Student: The target is the PEP-CTERM sorting domain-containing protein from Roseateles puraquae.

Target sequence: MKHALTLLAALLSLNAGAADLTFSGQAVNHNDKIVIDFQVAAGSSISLWTDSWQSGLNFDPQLYLAQGDAIVLEDDDNGSLVNAGAGFFDAGLTFTASTAGSYRLVLNASSNTRLGSTLSAGFTYDGDTPIPLATWNQPSYDVNANDQKGGFWRLHLSGVETAAVVPEPAGWALMLPGLLALGLRARRRG

Starting minibinder: MEYVKAGIKWLGDHYQISLYKSEDDVIIKEFENEDELIEFLKENKDNKFVKPKLEYLLKRLER

Predicted structure:
Amino acid sequence: MKHALTLLAALLSLNAGAADLTFSGQAVNHNDKIVIDFQVAAGSSISLWTDSWQSGLNFDPQLYLAQGDAIVLEDDDNGSLVNAGAGFFDAGLTFTASTAGSYRLVLNASSNTRLGSTLSAGFTYDGDTPIPLATWNQPSYDVNANDQKGGFWRLHLSGVETAAVVPEPAGWALMLPGLLALGLRARRRG
Amino acid sequence: MEYVKAGIKWLGDHYQISLYKSEDDVIIKEFENEDELIEFLKENKDNKFVKPKLEYLLKRLER
Repeated sequence: MKHALTLLAALLSLNAGAADLTFSGQAVNHNDKIVIDFQVAAGSSISLWTDSWQSGLNFDPQLYLAQGDAIVLEDDDNGSLVNAGAGFFDAGLTFTASTAGSYRLVLNASSNTRLGSTLSAGFTYDGDTPIPLATWNQPSYDVNANDQKGGFWRLHLSGVETAAVVPEPAGWALMLPGLLALGLRARRRG
Repeated sequence: MEYVKAGIKWLGDHYQISLYKSEDDVIIKEFENEDELIEFLKENKDNKFVKPKLEYLLKRLER
């Protein structure tokens, strides 16, 4: 259902100005990175926020916004200042785009934080053996660090021209031995 | 200090920290650079919502 809507939204984006879009999915591991690429017109007012923390039912998200490889904005816990629908520990960003351009948004579980000023510098958990979110005690000083770490994530984008979730390519590089097992990412931990 | 949340934003040319006493009671402070933000966080290093952010920033300076 959602994949069919994604294809339809791509067609509609070719004919529309600024749009309000929502993406959602399931993260599996503490070091999964959710990547959304989007385009903006010059002068656009952009809002990005999550609403999936749901009082600790799901992992506490963080957002990193990049233009090219450079991280230009980041937020860890200010989603409620961006939109009233965001929960207390959800993330959010706003900005005005002076020029038209392409952006990459990275949504991570909290404490998987940038190591430098670029996406290529990586994130703190990149070297870890993956830990399933369902068994992971999120190791932060988040007051709402309960044992129920659902993997659900939901991201809202306001004011963008087009957007798409970037598929995870790392699974293909590691999946040759697992192709006999139908290629499910959740069957490999690292 | 009795904060229940802290949020750090990088805004492209400066840092902002939001310090929450409650959902509706937020103090926002701005800093021109990372060193000024770090010095402010050090004054609040025993707060459990500030401490991990200070630790992250100090780790980044060592790289």

Tutor: All the structures and binding outcomes here are a computer model's predictions, not measurements.

Student: What does p.Ile8Tyr do in the binder's first strand?

Tutor: It is predicted to be advantageous, and the variant becomes the parent, the design that subsequent substitutions build on. Ile8 offers only a backbone hydrogen bond to target Asp76. Tyr8 pairs with that residue's backbone, rests against target Glu74 and Asp76, and adds hydrogen bonds to target Gln62, Glu74 and Asn78. This wider polar network may explain the gain.

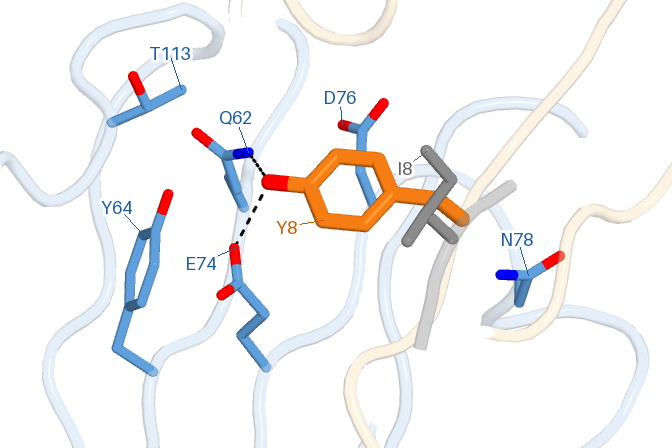
Binder p.Ile8Tyr near target Gln62, Glu74 and Asp76, with the old side chain gray, the new one orange and target residues blue. Throughout, dashed lines are the polar contacts of just the one model drawn; the description keeps to bonds found in a majority of the models.

Student: And p.Lys5Phe, on the same strand?

Tutor: It scores far below the parent. Lys5 lies along target Asp77, Phe88 and Phe89, hydrogen-bonding to the backbones of the first two. Phenylalanine has no amine to donate those bonds, a likely problem, though the variant cannot be placed reliably.

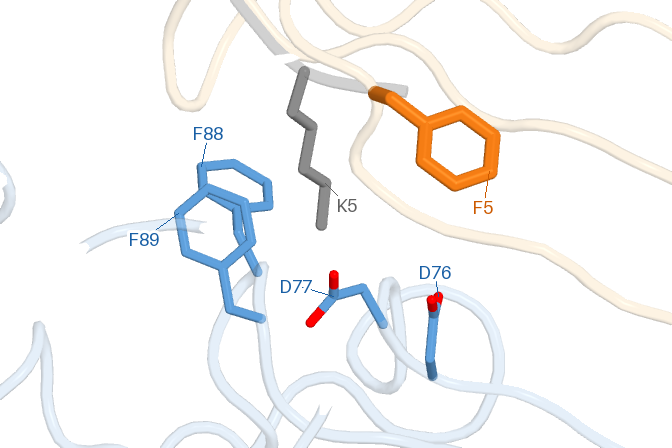
Binder p.Lys5Phe beside target Asp77, Phe88 and Phe89.

Student: What about p.Tyr20Ser in the second strand with p.Val50Tyr in the second helix?

Tutor: Together they are predicted to be very damaging. Binder Tyr20 hydrogen-bonds to target Asn78 and covers target Leu81 and Phe88, while binder Val50 has no consistent contact. Losing the ring may hurt, but the variant's placement is uncertain and the two effects cannot be separated.

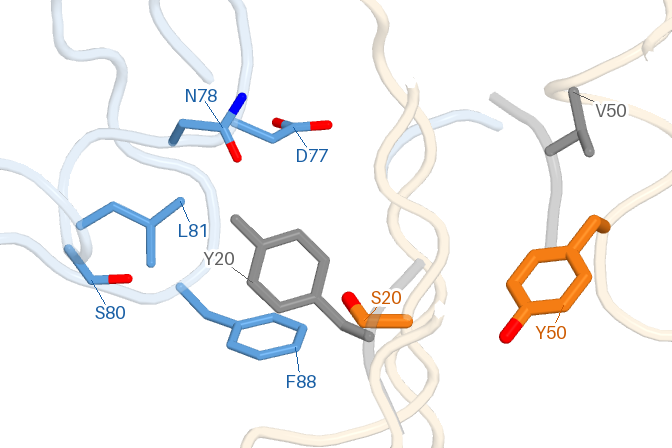
Binder p.Tyr20Ser and p.Val50Tyr, with target Asn78, Leu81 and Phe88.

Student: How does p.Lys9Arg in the first strand fare with p.Tyr56Ile in the second helix?

Tutor: The pair ranks higher, and both are carried forward. Arg9 keeps lysine's salt bridge to target Asp75, leans on target Asp75 and Asn78, and bonds to the latter's backbone. Ile56 meets target Thr113, whereas the parent's Tyr56 has no lasting partner. Either arginine's broader bonding group or isoleucine's fit could be responsible.

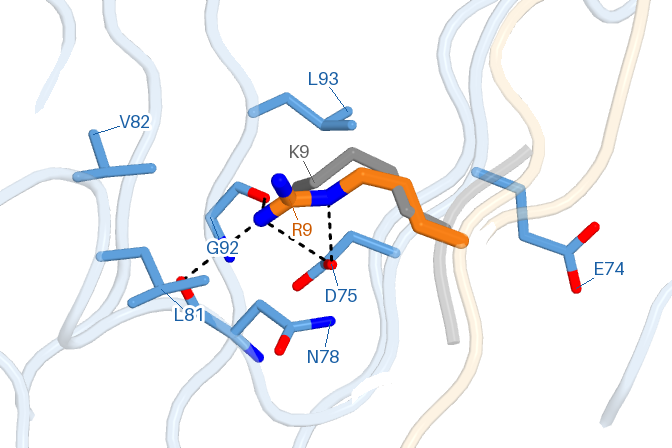
Binder p.Lys9Arg among target Asp75, Asn78 and Gly92.

Student: What happens with p.Tyr8Leu?

Tutor: It gives a far better predicted binder, which becomes the parent. Tyr8, which by now has lost its bonds to target Gln62 and Asn78, touches and hydrogen-bonds to target Glu74. Leu8 instead bonds through its backbone to target Asp76. Binder Phe49 also gains contact with target Phe89 and Tyr141, and binder Arg63 with target Leu115. Leucine's shape may seat the binder better than either tyrosine's or isoleucine's.

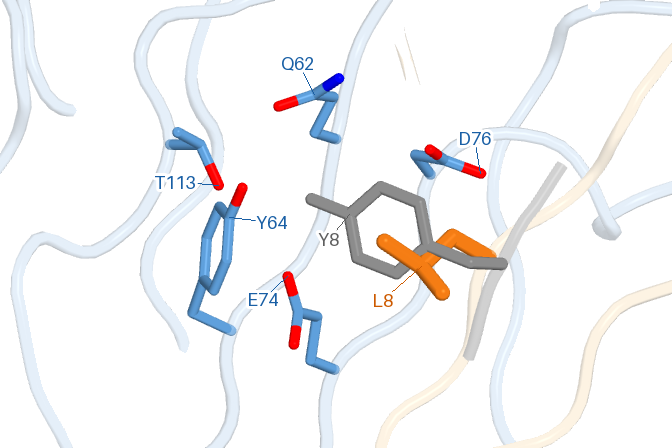
Binder p.Tyr8Leu near target Glu74 and Asp76.

Student: And p.Ala6Arg, also in the first strand?

Tutor: This step ranks much lower. Ala6 only grazes target Asp76 and Asp77, and Arg6 forms salt bridges to both. However, binder Lys53 loses its bridge to target Asp77, binder Phe49 leaves target Phe89, and binder Arg9 loses a bond to target Gly92. The attractive new charge pairs seem to come at the expense of established contacts.

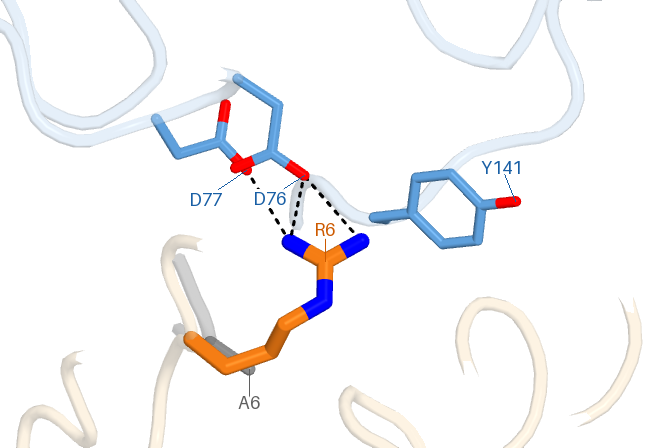
Binder p.Ala6Arg with target Asp76, Asp77 and Tyr141.

Student: What of the neighboring pair, p.Gly7Ser and p.Leu8Ile?

Tutor: They are predicted to be very harmful. Binder Gly7 skims target Asp76, Asp77 and Asn78, right beside the backbone bonds of binder Leu8. No dependable complex emerges for the variant. Serine may crowd the strand, the return to isoleucine may undo leucine's benefit, or both.

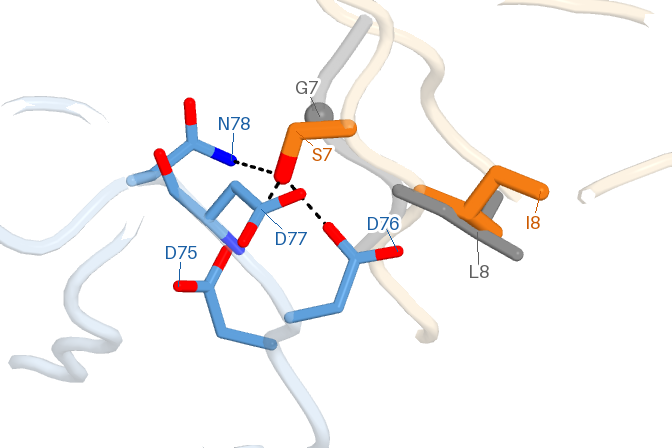
Binder p.Gly7Ser and p.Leu8Ile opposite target Asp75 through Asn78.

Student: How does p.Arg9Glu compare?

Tutor: It scores far below the parent. Arg9 pairs with target Asp75 and donates hydrogen bonds to the backbones of target Asn78 and Gly92. The variant has no trustworthy placement, but glutamate cannot donate those bonds and would probably repel the aspartate.

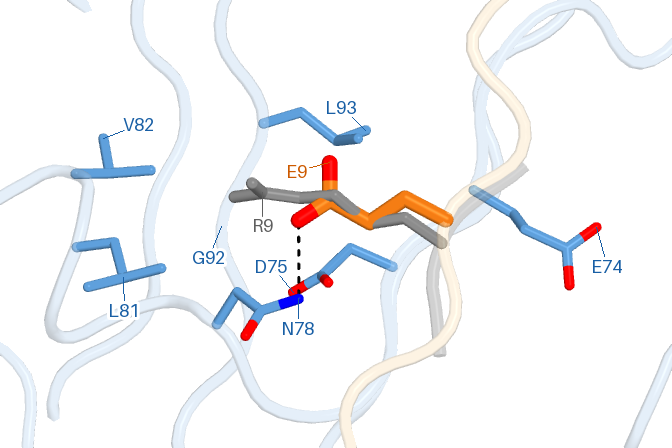
Binder p.Arg9Glu near target Asp75, Asn78 and Gly92.

Student: And p.Gly7Arg?

Tutor: That makes a much poorer predicted binder. Target Asp76 and Asp77, which glycine lightly brushes, look inviting for a positive charge, yet the model finds no convincing arrangement. There may simply be no room for a side chain.

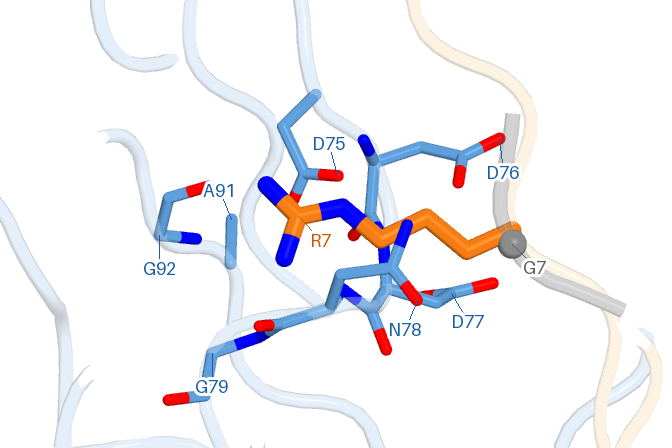
Binder p.Gly7Arg laid onto the parent's pose, near target Asp76, Asp77 and Asn78.

Student: What does p.Tyr20Leu do?

Tutor: It is predicted to be strongly damaging. Leu20 still meets target Phe88 but gives up tyrosine's hydrogen bond to target Asn78 and its contact with target Leu81. Binder Val4 and Glu23 also come away from target Phe88. A hydrophobic side chain alone appears insufficient here.

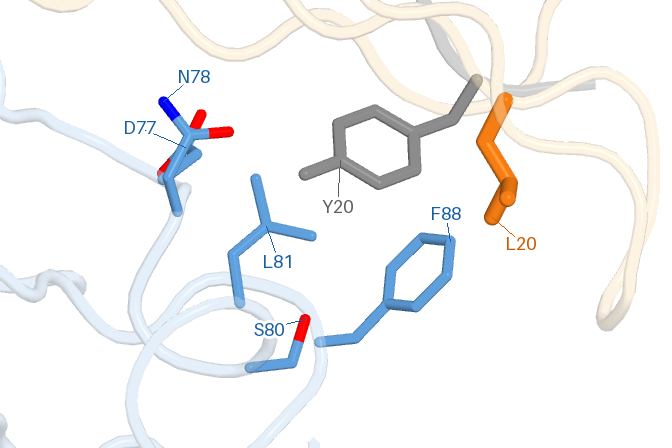
Binder p.Tyr20Leu beside target Asn78, Leu81 and Phe88.

Student: Suppose p.Gly7Asn comes with p.Leu11Val, in the loop after the first strand?

Tutor: The combination ranks far lower. In the parent, Leu11 rests on target Leu73 and Gly7 sits close to the target's acidic loop, but the variant's contacts cannot be read with confidence. Crowding at position 7 would fit the other glycine replacements, although the shorter valine may contribute.

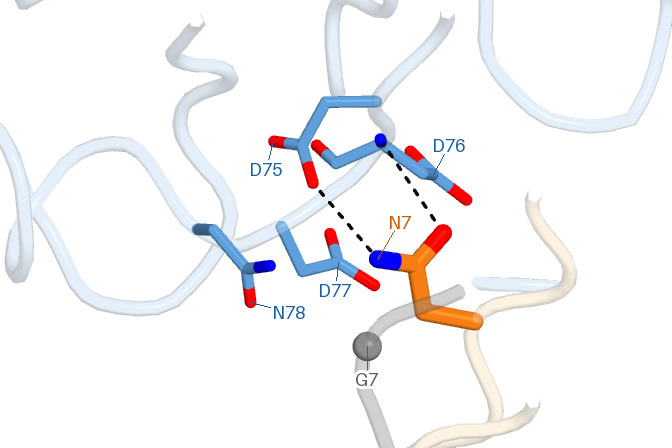
Binder p.Gly7Asn opposite target Asp75 through Asn78.

Student: What about p.Lys5Gly?

Tutor: It is predicted to be harmful. Gly5 scarcely reaches target Phe88 and Phe89, and lysine's bonds to the target backbone disappear. Binder Ile56 also loses target Thr113. The penalty is smaller than with phenylalanine, perhaps because a gap is easier to accommodate than a rigid ring.

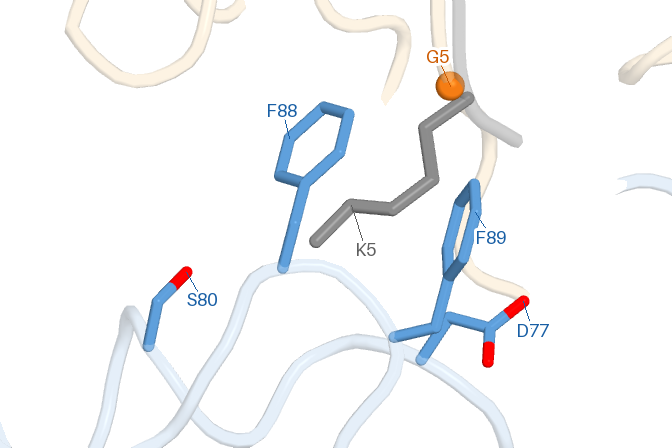
Binder p.Lys5Gly with target Asp77, Phe88 and Phe89.

Student: And p.Tyr20Arg?

Tutor: This substitution scores far below the parent. Of tyrosine's partners, Arg20 retains only target Phe88, and the binder shifts. Binder Lys5 trades its bonds to the target backbone for salt bridges with target Asp60 and Asp76, while binder Val4 moves from target Phe88 to Tyr141. Tyrosine may therefore help set the binder's orientation.

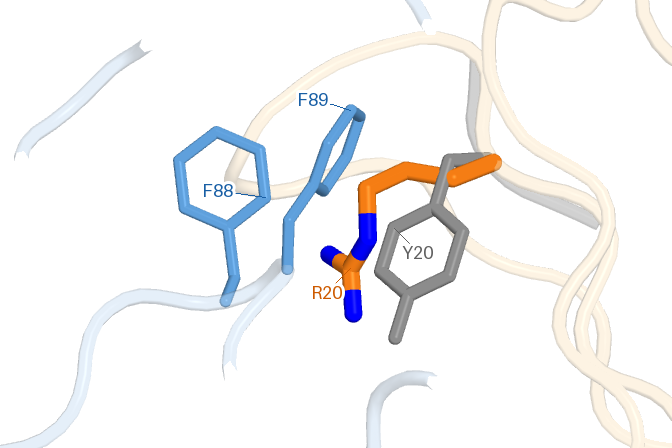
Binder p.Tyr20Arg near target Phe88 and Phe89, with the parent laid onto the new pose.

Student: What follows from reversing a loop charge with p.Glu23Lys?

Tutor: It is predicted to be tolerated, ranking about level, so the parent keeps Glu23. Glutamate lies against target Phe88, while lysine makes only glancing contact. Neither that contact nor the charge seems to matter much.

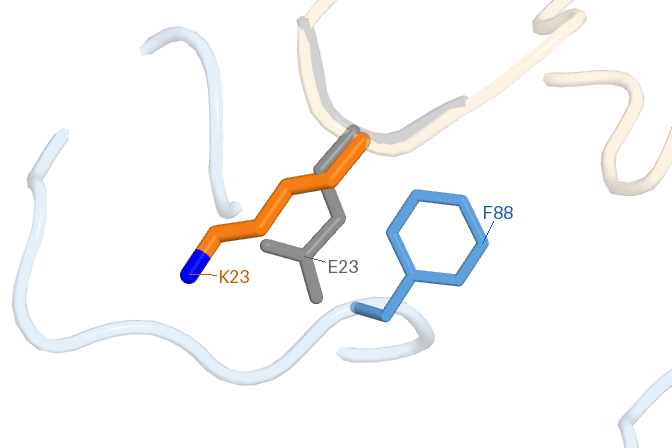
Binder p.Glu23Lys beside target Phe88.

Student: How does p.Arg9Tyr fare?

Tutor: The result is a far poorer predicted binder. Tyrosine cannot reproduce arginine's salt bridge to target Asp75, and no reliable structure shows what it does instead. Together with the glutamate step, this suggests that the site favors a positive charge.

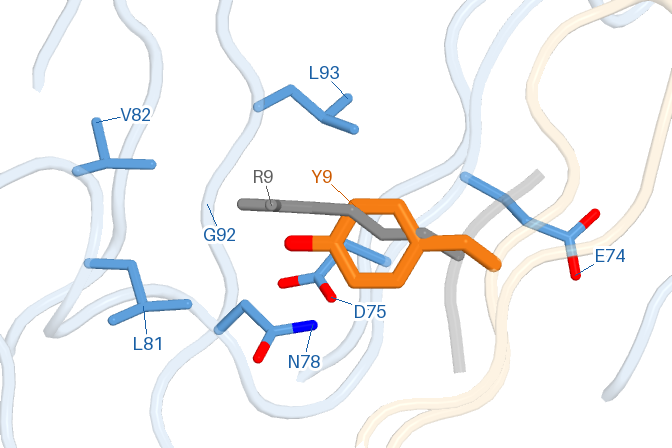
Binder p.Arg9Tyr among target Asp75, Asn78 and Gly92.

Student: And p.Trp10Ile, next along the strand?

Tutor: It is predicted to be highly damaging. Like tryptophan, Ile10 touches target Glu74 and pairs with its backbone, so the local contacts do not explain the drop. Elsewhere, hydrogen bonds vanish from binder Arg9 to target Gly92 and from binder Tyr15 to target Arg114, hinting that the large ring supports its neighbors.

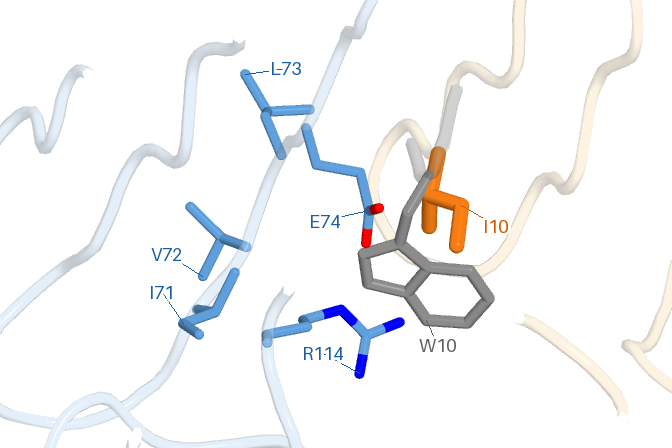
Binder p.Trp10Ile near target Leu73, Glu74 and Arg114.

Student: Which design is best overall?

Tutor: The one carrying p.Ile8Leu, p.Lys9Arg and p.Tyr56Ile relative to the start. It ranks far higher than the starting design, and its interface is predicted with confidence.

Final sequence: MEYVKAGLRWLGDHYQISLYKSEDDVIIKEFENEDELIEFLKENKDNKFVKPKLEILLKRLER

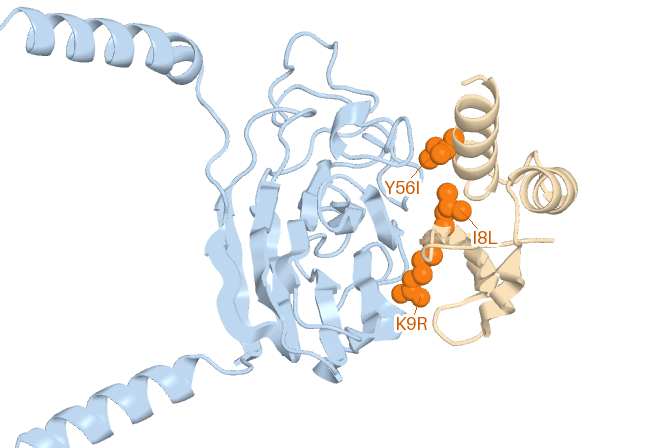
The whole final complex, with the target pale blue, the binder pale orange and side chains that differ from the start as orange spheres.

Student: So what does this target want from a binder?

Tutor: The predictions favor backbone pairing from binder Leu8, Trp10 and Gly12 to target Asp76, Glu74 and Val72. Along that binder strand, they prefer lysine at 5 to reach the target backbone, a small residue at 6, glycine at 7, leucine at 8, a positive side chain at 9 for target Asp75, and tryptophan at 10. Binder Tyr20 supplies both a ring for target Leu81 and Phe88 and a hydrogen bond for target Asn78. Binder Phe49, Lys53 and Ile56 add supporting contacts, though their individual value is untested.

The predictions argue against adding bulk at binder positions 6 and 7, removing the positive charge at 5 or 9, and replacing the aromatic rings at 10 or 20. Even on this acidic surface, an extra salt bridge can accompany weaker predicted binding when existing contacts are lost.